The binder covers a stretch of β-sheet, with its adjoining loops, on a DUF2591 domain-containing protein from Gammaproteobacteria. On this surface, leucine and tyrosine side chains lie among polar groups and exposed backbone.

Target sequence: MNVATLEGKQLDYWMYQHACGVLETKVSQAEFESGYAAGKFQFTEDKALLVDLMENYTINVQRLAGEWLASTSGHSYYADTPLVACIRLVVALTFGNTVKED

Starting design, an 87-residue minibinder: MSLTEEDLSELLAAFMRVLKSNGVPKDVIQDVISFVQLSAKRGGIDLDELIELMRSNDVPESVIDEVVEARRENGFSGNYVRYVANQ

The predicted pose of the binder on its target:
Amino acid sequence: MNVATLEGKQLDYWMYQHACGVLETKVSQAEFESGYAAGKFQFTEDKALLVDLMENYTINVQRLAGEWLASTSGHSYYADTPLVACIRLVVALTFGNTVKED
Amino acid sequence: MSLTEEDLSELLAAFMRVLKSNGVPKDVIQDVISFVQLSAKRGGIDLDELIELMRSNDVPESVIDEVVEARRENGFSGNYVRYVANQ
Repeated sequence: MNVATLEGKQLDYWMYQHACGVLETKVSQAEFESGYAAGKFQFTEDKALLVDLMENYTINVQRLAGEWLASTSGHSYYADTPLVACIRLVVALTFGNTVKED
Repeated sequence: MSLTEEDLSELLAAFMRVLKSNGVPKDVIQDVISFVQLSAKRGGIDLDELIELMRSNDVPESVIDEVVEARRENGFSGNYVRYVANQ
């Protein structure tokens, strides 16, 4: 599955897995599903996260042709919002440009 | 002629507009954008490689021609365009 097309809950799940890696905690699909139902792990809806991602990963965000491009060190991802572009970029930096469907 | 960081952004925007307006799939557009940025970071952009990337992703020849024309309209007409990092 191409990271370029991930959105919504699917993108949130891969971002959760990235966060588990950073925190050195085990990935649990059950924890994600339970937390997501309770309003947690909705990274793609968390606008405050944008600044944190830009700072922590040295991401530049620019407006291009009606889209938003997030880039760092020659890697980039685009989306219709700057937050989704940044999350796609972070997920791809962690897991590569394609990910397993679960 | 050399690409600066600002020129690269304008070129990427031009390519994205052409590809989107012609209905090129999002993942193919992403591959083109990634190729251009990575190529620039490695010293410059090779037109033949860009064309082959688009062909291998089944981008129609008429759309490839529009991308090449957009590149020329942004002042870059040679086969290889050198990138000058902002340092």

The binder's first helix runs from S9 to K20 along the target's Q62, L64, A65 and E67, while its second helix crosses the target segment from S73 to Y78. Every structure and every effect on binding described here comes from computation rather than experiment. Each step applies one or two swaps to the parent, meaning the best design so far.

## Step 1: M16N

The interface with the target after M16N is plausibly far less stable. In the parent, M16 reaches from the first helix to the target's L64, A65, E67 and Y78, but the variant cannot be placed reliably. Asparagine, being shorter and polar, probably fails to fill this largely nonpolar space. The starting design remains the parent.

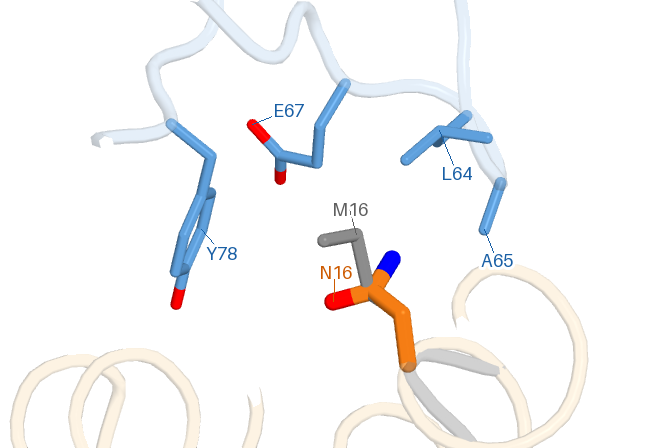
M16N overlaid on the parent's pose, with the old side chain gray, the new one orange and target residues L64, A65, E67 and Y78 blue. Each close-up shows one of several predicted models, with close polar atoms joined by dashes; some don't hold up in repeat predictions, and the text doesn't count them.

## Step 2: K41H

The predicted affinity of the K41H variant, set against the parent, comes out far ahead. K41, on the second helix, touches the target's S73 and hydrogen-bonds to its backbone; histidine gives up that bond but rests against both S73 and G74. The binder's L38 now meets G74 and forms a backbone-to-backbone hydrogen bond with it, and its S34 bonds to the backbone of target S76, although M16 leaves L64. The compact ring may let the helix settle closer to the target loop. K41H is carried forward.

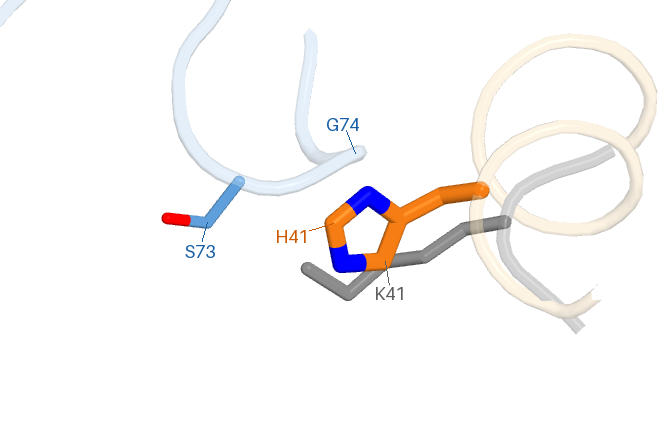
K41H beside target residues S73 and G74.

## Step 3: D27P and L38F

The D27P/L38F mutant is expected to bind the target about as well as the parent does. Proline loses the hydrogen bond from D27 to the target's N2 but touches N2 and T5. F38 keeps the contacts with target G74 and adds H75. Elsewhere, the binder's K20 and K26 lose hydrogen bonds to A65 and Y78, respectively. Gains and losses may cancel, and neither swap is kept.

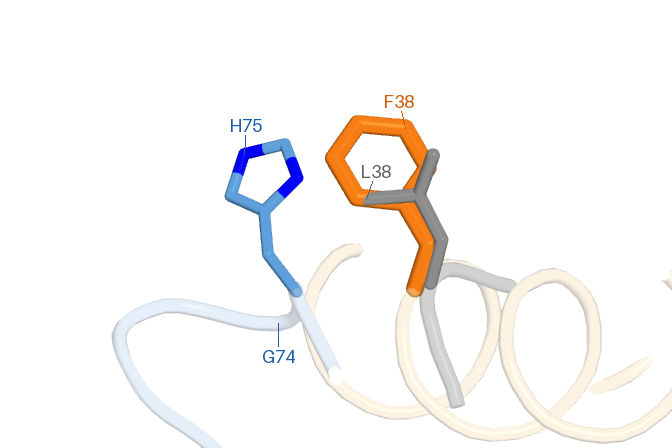
L38F beside target residues G74 and H75.

## Step 4: L38K

After L38K, the modelled interface is less stable. Leucine lies against the target's G74 and shares a backbone hydrogen bond with it, whereas lysine only grazes G74 and H75. Lysine has the same backbone groups, so the loss suggests that the side chain helps hold them in position. The parent keeps L38.

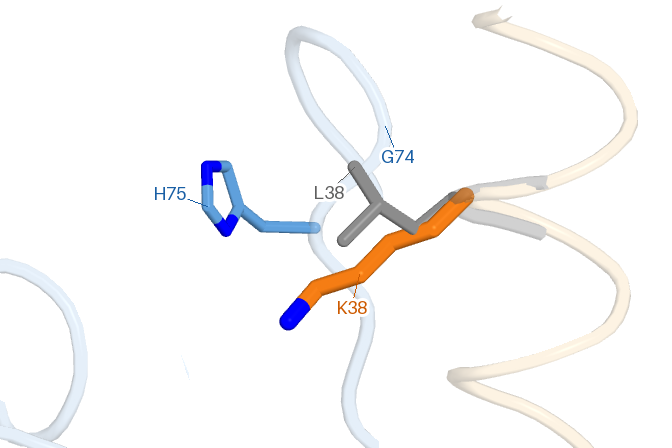
L38K with target residues G74 and H75.

## Step 5: I33V and Q37M

In computed affinity, the I33V/Q37M variant comes out ahead of the parent. I33 only brushes the target's L69 and S76, and Q37 rests on G74. After the swaps, M37 covers L69 and S76 and V33 meets the target's Y78, while the binder's S34 loses its hydrogen bond. Better nonpolar packing on the sheet probably outweighs that loss, though the credit cannot be divided between the swaps. Both are carried forward.

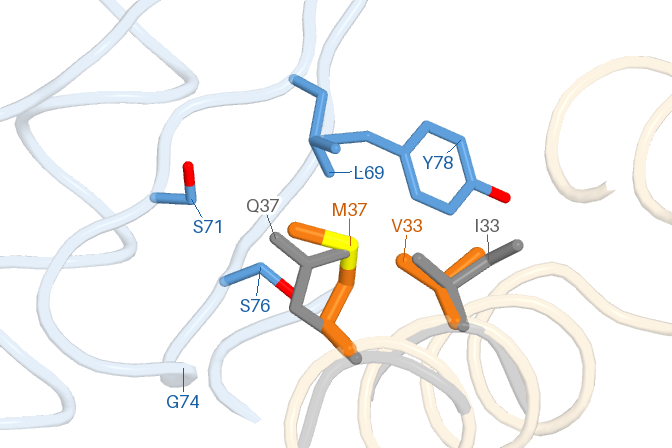
Q37M and I33V with target residues L69, S71, G74, S76 and Y78.

## Step 6: M37Q and L38Q

The M37Q/L38Q mutant is predicted to bind far less avidly than the parent. Residue 37 retreats from the target's L69 and S76 to G74, and Q38 loses the backbone bond to G74, scarcely reaching the loop. The binder's V33 also leaves Y78, hinting that its packing depends on its neighbours along the helix. Both swaps are discarded.

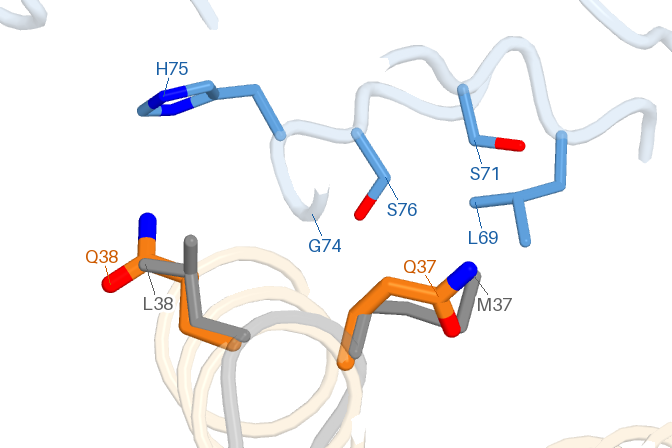
M37Q and L38Q with target residues L69, S71, G74, H75 and S76.

## Step 7: L12F

The interface after L12F is plausibly much less stable. L12, on the first helix, sits against the target's L64, and with phenylalanine no dependable binding geometry emerges. Both residues are hydrophobic, so the likelier difficulty is the size and shape of the rigid ring. L12 stays.

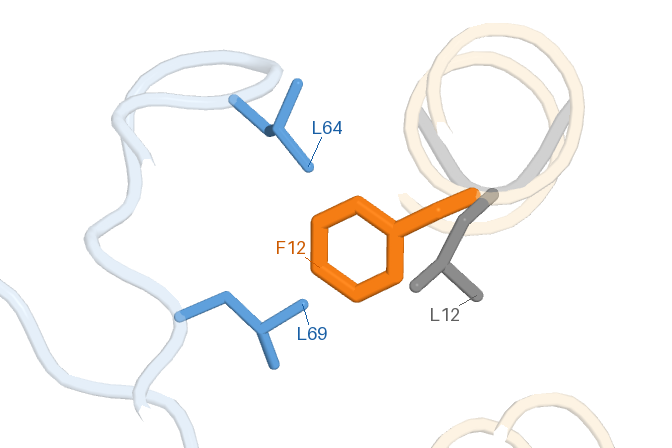
L12F near target residues L64 and L69.

## Step 8: M37F

Set against the parent, the predicted affinity of the M37F variant falls far behind. Phenylalanine keeps methionine's contacts with the target's L69 and S76 and adds S71 and G74, and the binder's S34 regains its hydrogen bond. However, V33 parts from target Y78, and L38 loses its backbone bond to G74. The ring seems to gain local contact at the expense of how the whole helix sits, and M37 is retained.

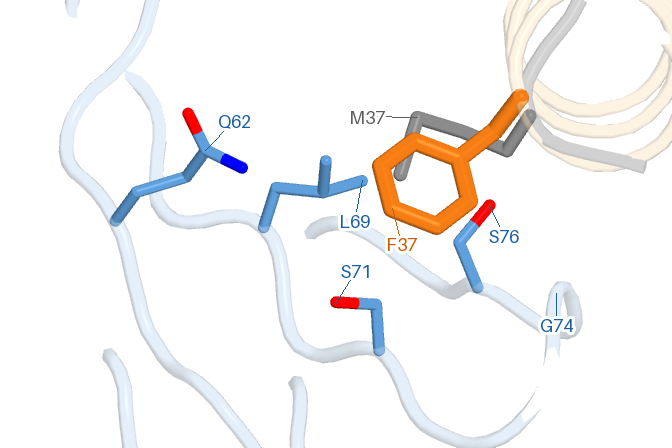
M37F among target residues Q62, L69, S71, G74 and S76.

## Step 9: M37S and L38S

The M37S/L38S mutant should, by prediction, bind far less avidly than the parent. S37 hydrogen-bonds to the target's S76 and S38 preserves the backbone bond to G74, but the packing that methionine and leucine provide on L69, S76 and G74 disappears. Hydrogen bonds alone apparently cannot replace it, and the parent is unchanged.

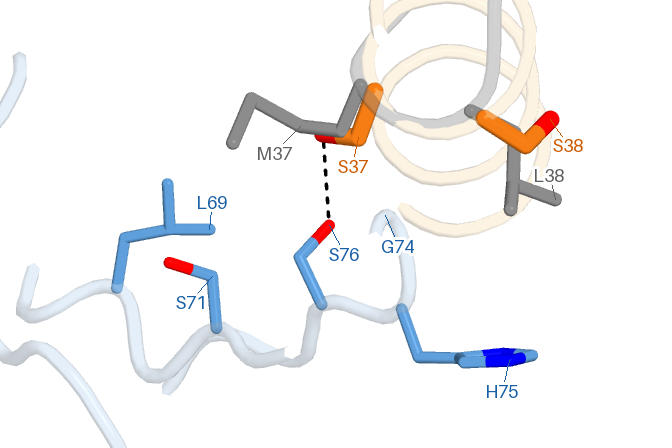
M37S and L38S with target residues L69, S71, G74, H75 and S76.

## Step 10: A13L and I29W

With A13L and I29W, the modelled interface is far less stable. In the parent, A13 lies just within reach of the target's L64 and A65, and I29 leans on Y78; the variant has no well-defined placement. Both swaps add bulk where room may be scarce, but either could be responsible. Neither is kept.

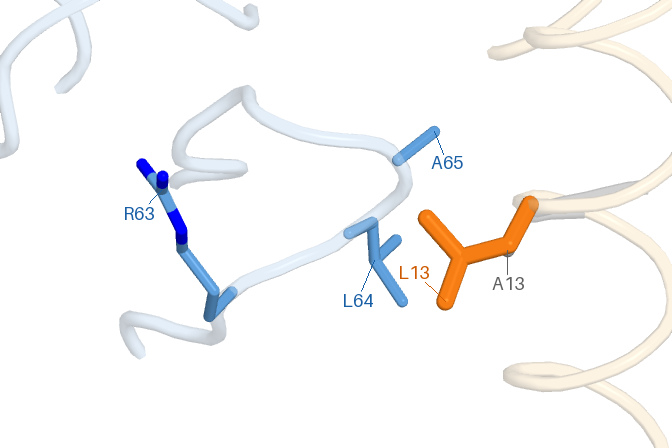
A13L overlaid on the parent's pose, near target residues R63, L64 and A65.

## Step 11: H41Y

The computed affinity of the H41Y variant comes out about even with the parent's. Tyrosine lies against the target's S73 and G74 just as histidine does, which suggests that a flat ring matters more on this loop than any chemistry peculiar to histidine. The parent keeps H41.

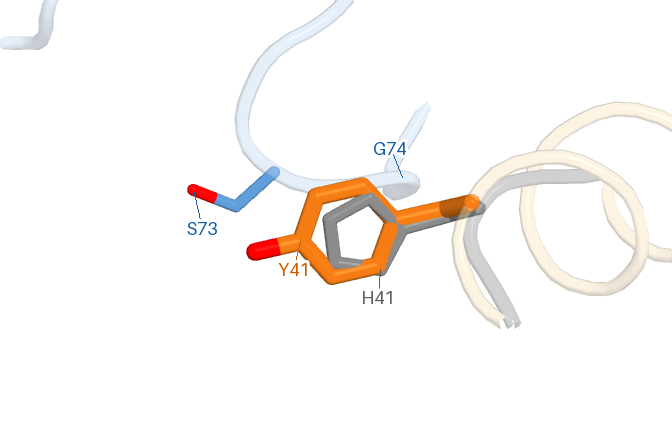
H41Y beside target residues S73 and G74.

## Step 12: L3M

The L3M mutant is expected to bind the target more avidly than the parent. Residue 3 lies in a loop near the binder's N-terminus, and neither leucine nor methionine makes lasting contact with the target. The contacts therefore do not explain the gain. L3M is carried forward.

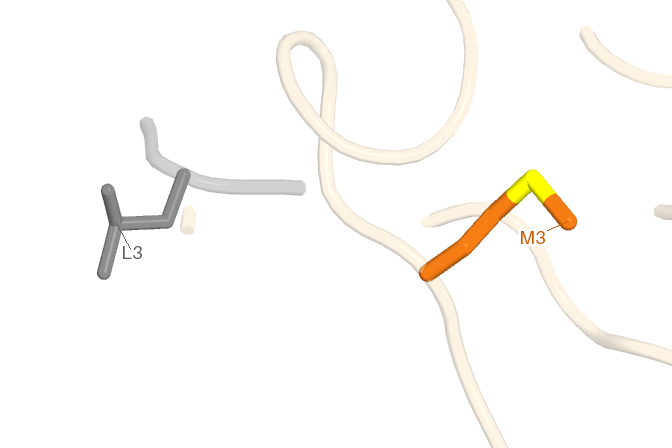
L3M, with the old binder overlaid on the new pose and no target residue close enough to draw.

## Step 13: Q30L and H41E

The interface after Q30L and H41E is plausibly far less stable. The parent's Q30 nestles against the target's A4, Y77 and Y78 and hydrogen-bonds to the backbone of S76 and Y78, while H41 covers S73 and G74. The variant finds no reliable placement. Leucine's side chain cannot form those bonds, and glutamate replaces a ring with a negative charge, so either swap may contribute. Both are dropped.

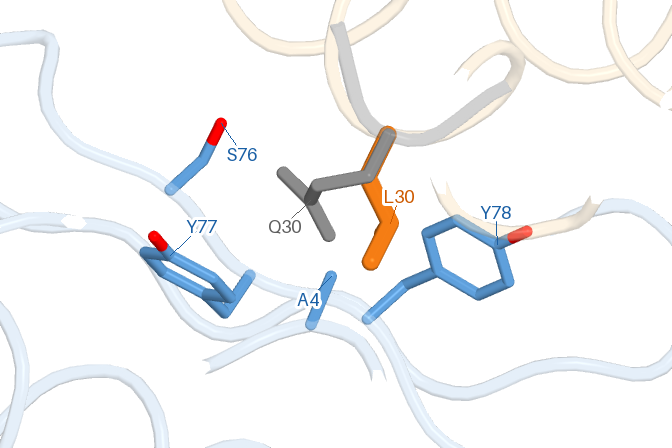
Q30L overlaid on the parent's pose, with target residues A4, S76, Y77 and Y78.

## Step 14: M16L

In predicted affinity, the M16L variant is roughly level with the parent. Methionine here touches the target's E67 and Y78, whereas leucine touches L64, A65 and Y78. Meanwhile the binder's K20 loses its hydrogen bond to A65, and K26 and V33 slip off Y78. A hydrophobic residue of similar size thus appears tolerated, trading some contacts for others. M16 stays.

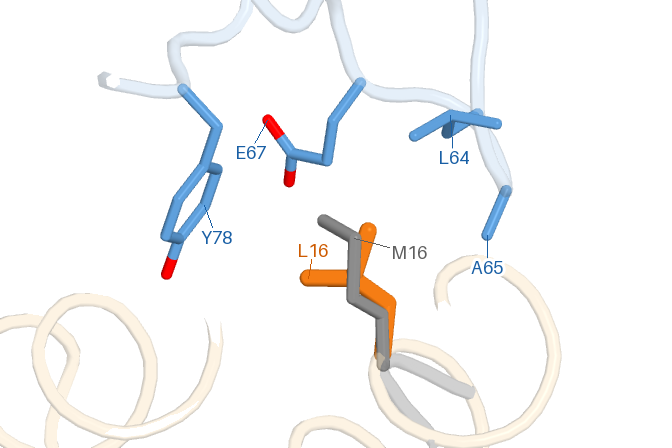
M16L among target residues L64, A65, E67 and Y78.

## Step 15: Q30H and V33S

The Q30H/V33S mutant is predicted to bind much less avidly than the parent. Q30 bonds to the target backbone at S76 and Y78, and V33 rests on Y78, but the variant's position on the target is uncertain. Histidine may not reproduce glutamine's hydrogen-bonding geometry, and serine offers little nonpolar surface. The two effects cannot be separated, and neither swap is kept.

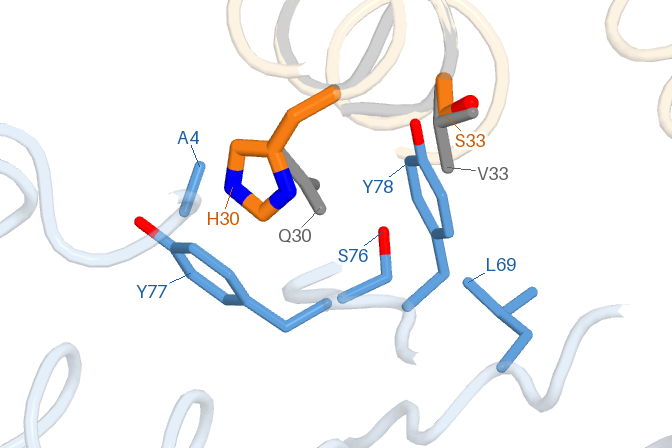
Q30H and V33S overlaid on the parent's pose, with target residues A4, L69, S76, Y77 and Y78.

## Step 16: M16G and H41N

After M16G and H41N, the computed interface is far less stable. The parent sets M16 against the target's E67 and Y78 and H41 against S73 and G74; the variant yields no trustworthy complex. Glycine removes a side chain and tends to loosen helices, while asparagine lacks the ring, so both helices may lose support. The parent stands.

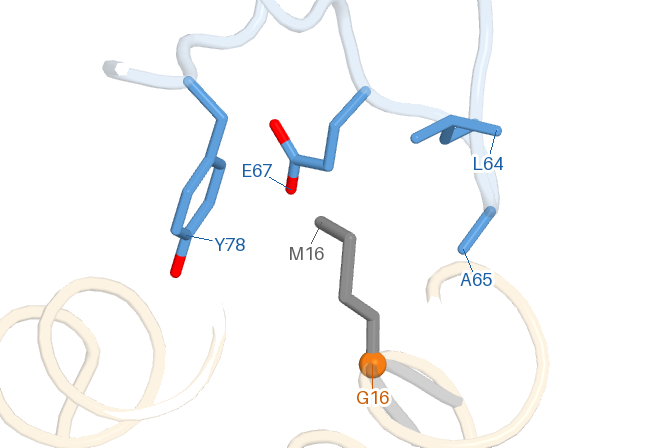
M16G overlaid on the parent's pose, with target residues L64, A65, E67 and Y78.

## Step 17: M16G and D27K

The predicted affinity of the M16G/D27K variant comes out far behind the parent's. The swaps remove the methionine that meets the target's E67 and Y78 and the aspartate that hydrogen-bonds to its N2, and no clear binding mode remains. Loss of packing at position 16 would agree with the result for M16N, although D27K may also contribute. Neither swap is adopted.

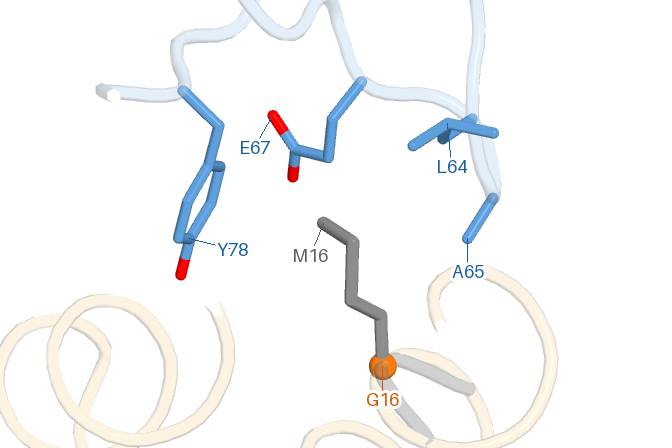
M16G from the M16G/D27K variant, overlaid on the parent's pose beside target residues L64, A65, E67 and Y78.

## The resulting design and the target's preferences

The best design is the one from step 12. It carries L3M, I33V, Q37M and K41H, and is predicted to bind far better than the starting design.

Final sequence: MSMTEEDLSELLAAFMRVLKSNGVPKDVIQDVVSFVMLSAHRGGIDLDELIELMRSNDVPESVIDEVVEARRENGFSGNYVRYVANQ

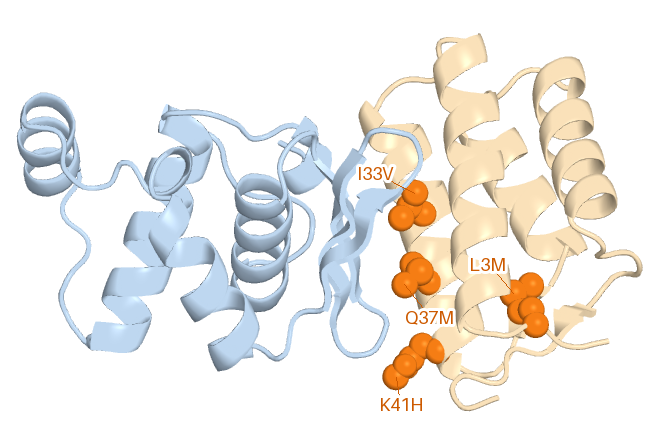
The whole final complex, with the target pale blue, the binder pale orange and the side chains that differ from the start as orange spheres.

On the binder's first helix, the predictions favor leucine at position 12, against the target's L64, and methionine or leucine at 16, against Y78. Polar contacts flank them, although neither position is varied here: S9 hydrogen-bonds to target Q62, and K20 forms a salt bridge with target E67.

On the second helix, they favor I29 and V33 around the target's Y78, with Q30 bonding to the strand backbone, though these positions are only changed in paired swaps. Further along, they favor a flexible methionine at 37 over the target's L69 and S76, a hydrophobic residue at 38 that preserves the backbone bond to G74, and histidine or tyrosine at 41 against S73 and G74. Methionine at 3 is also favored, for no reason evident at the interface.

The predictions argue against phenylalanine at 12 or 37, small or polar residues at 16, lysine at 38, and polar pairs at 37 and 38. Overall, they favor close-fitting nonpolar side chains that leave the main hydrogen bonds to the target's backbone in place.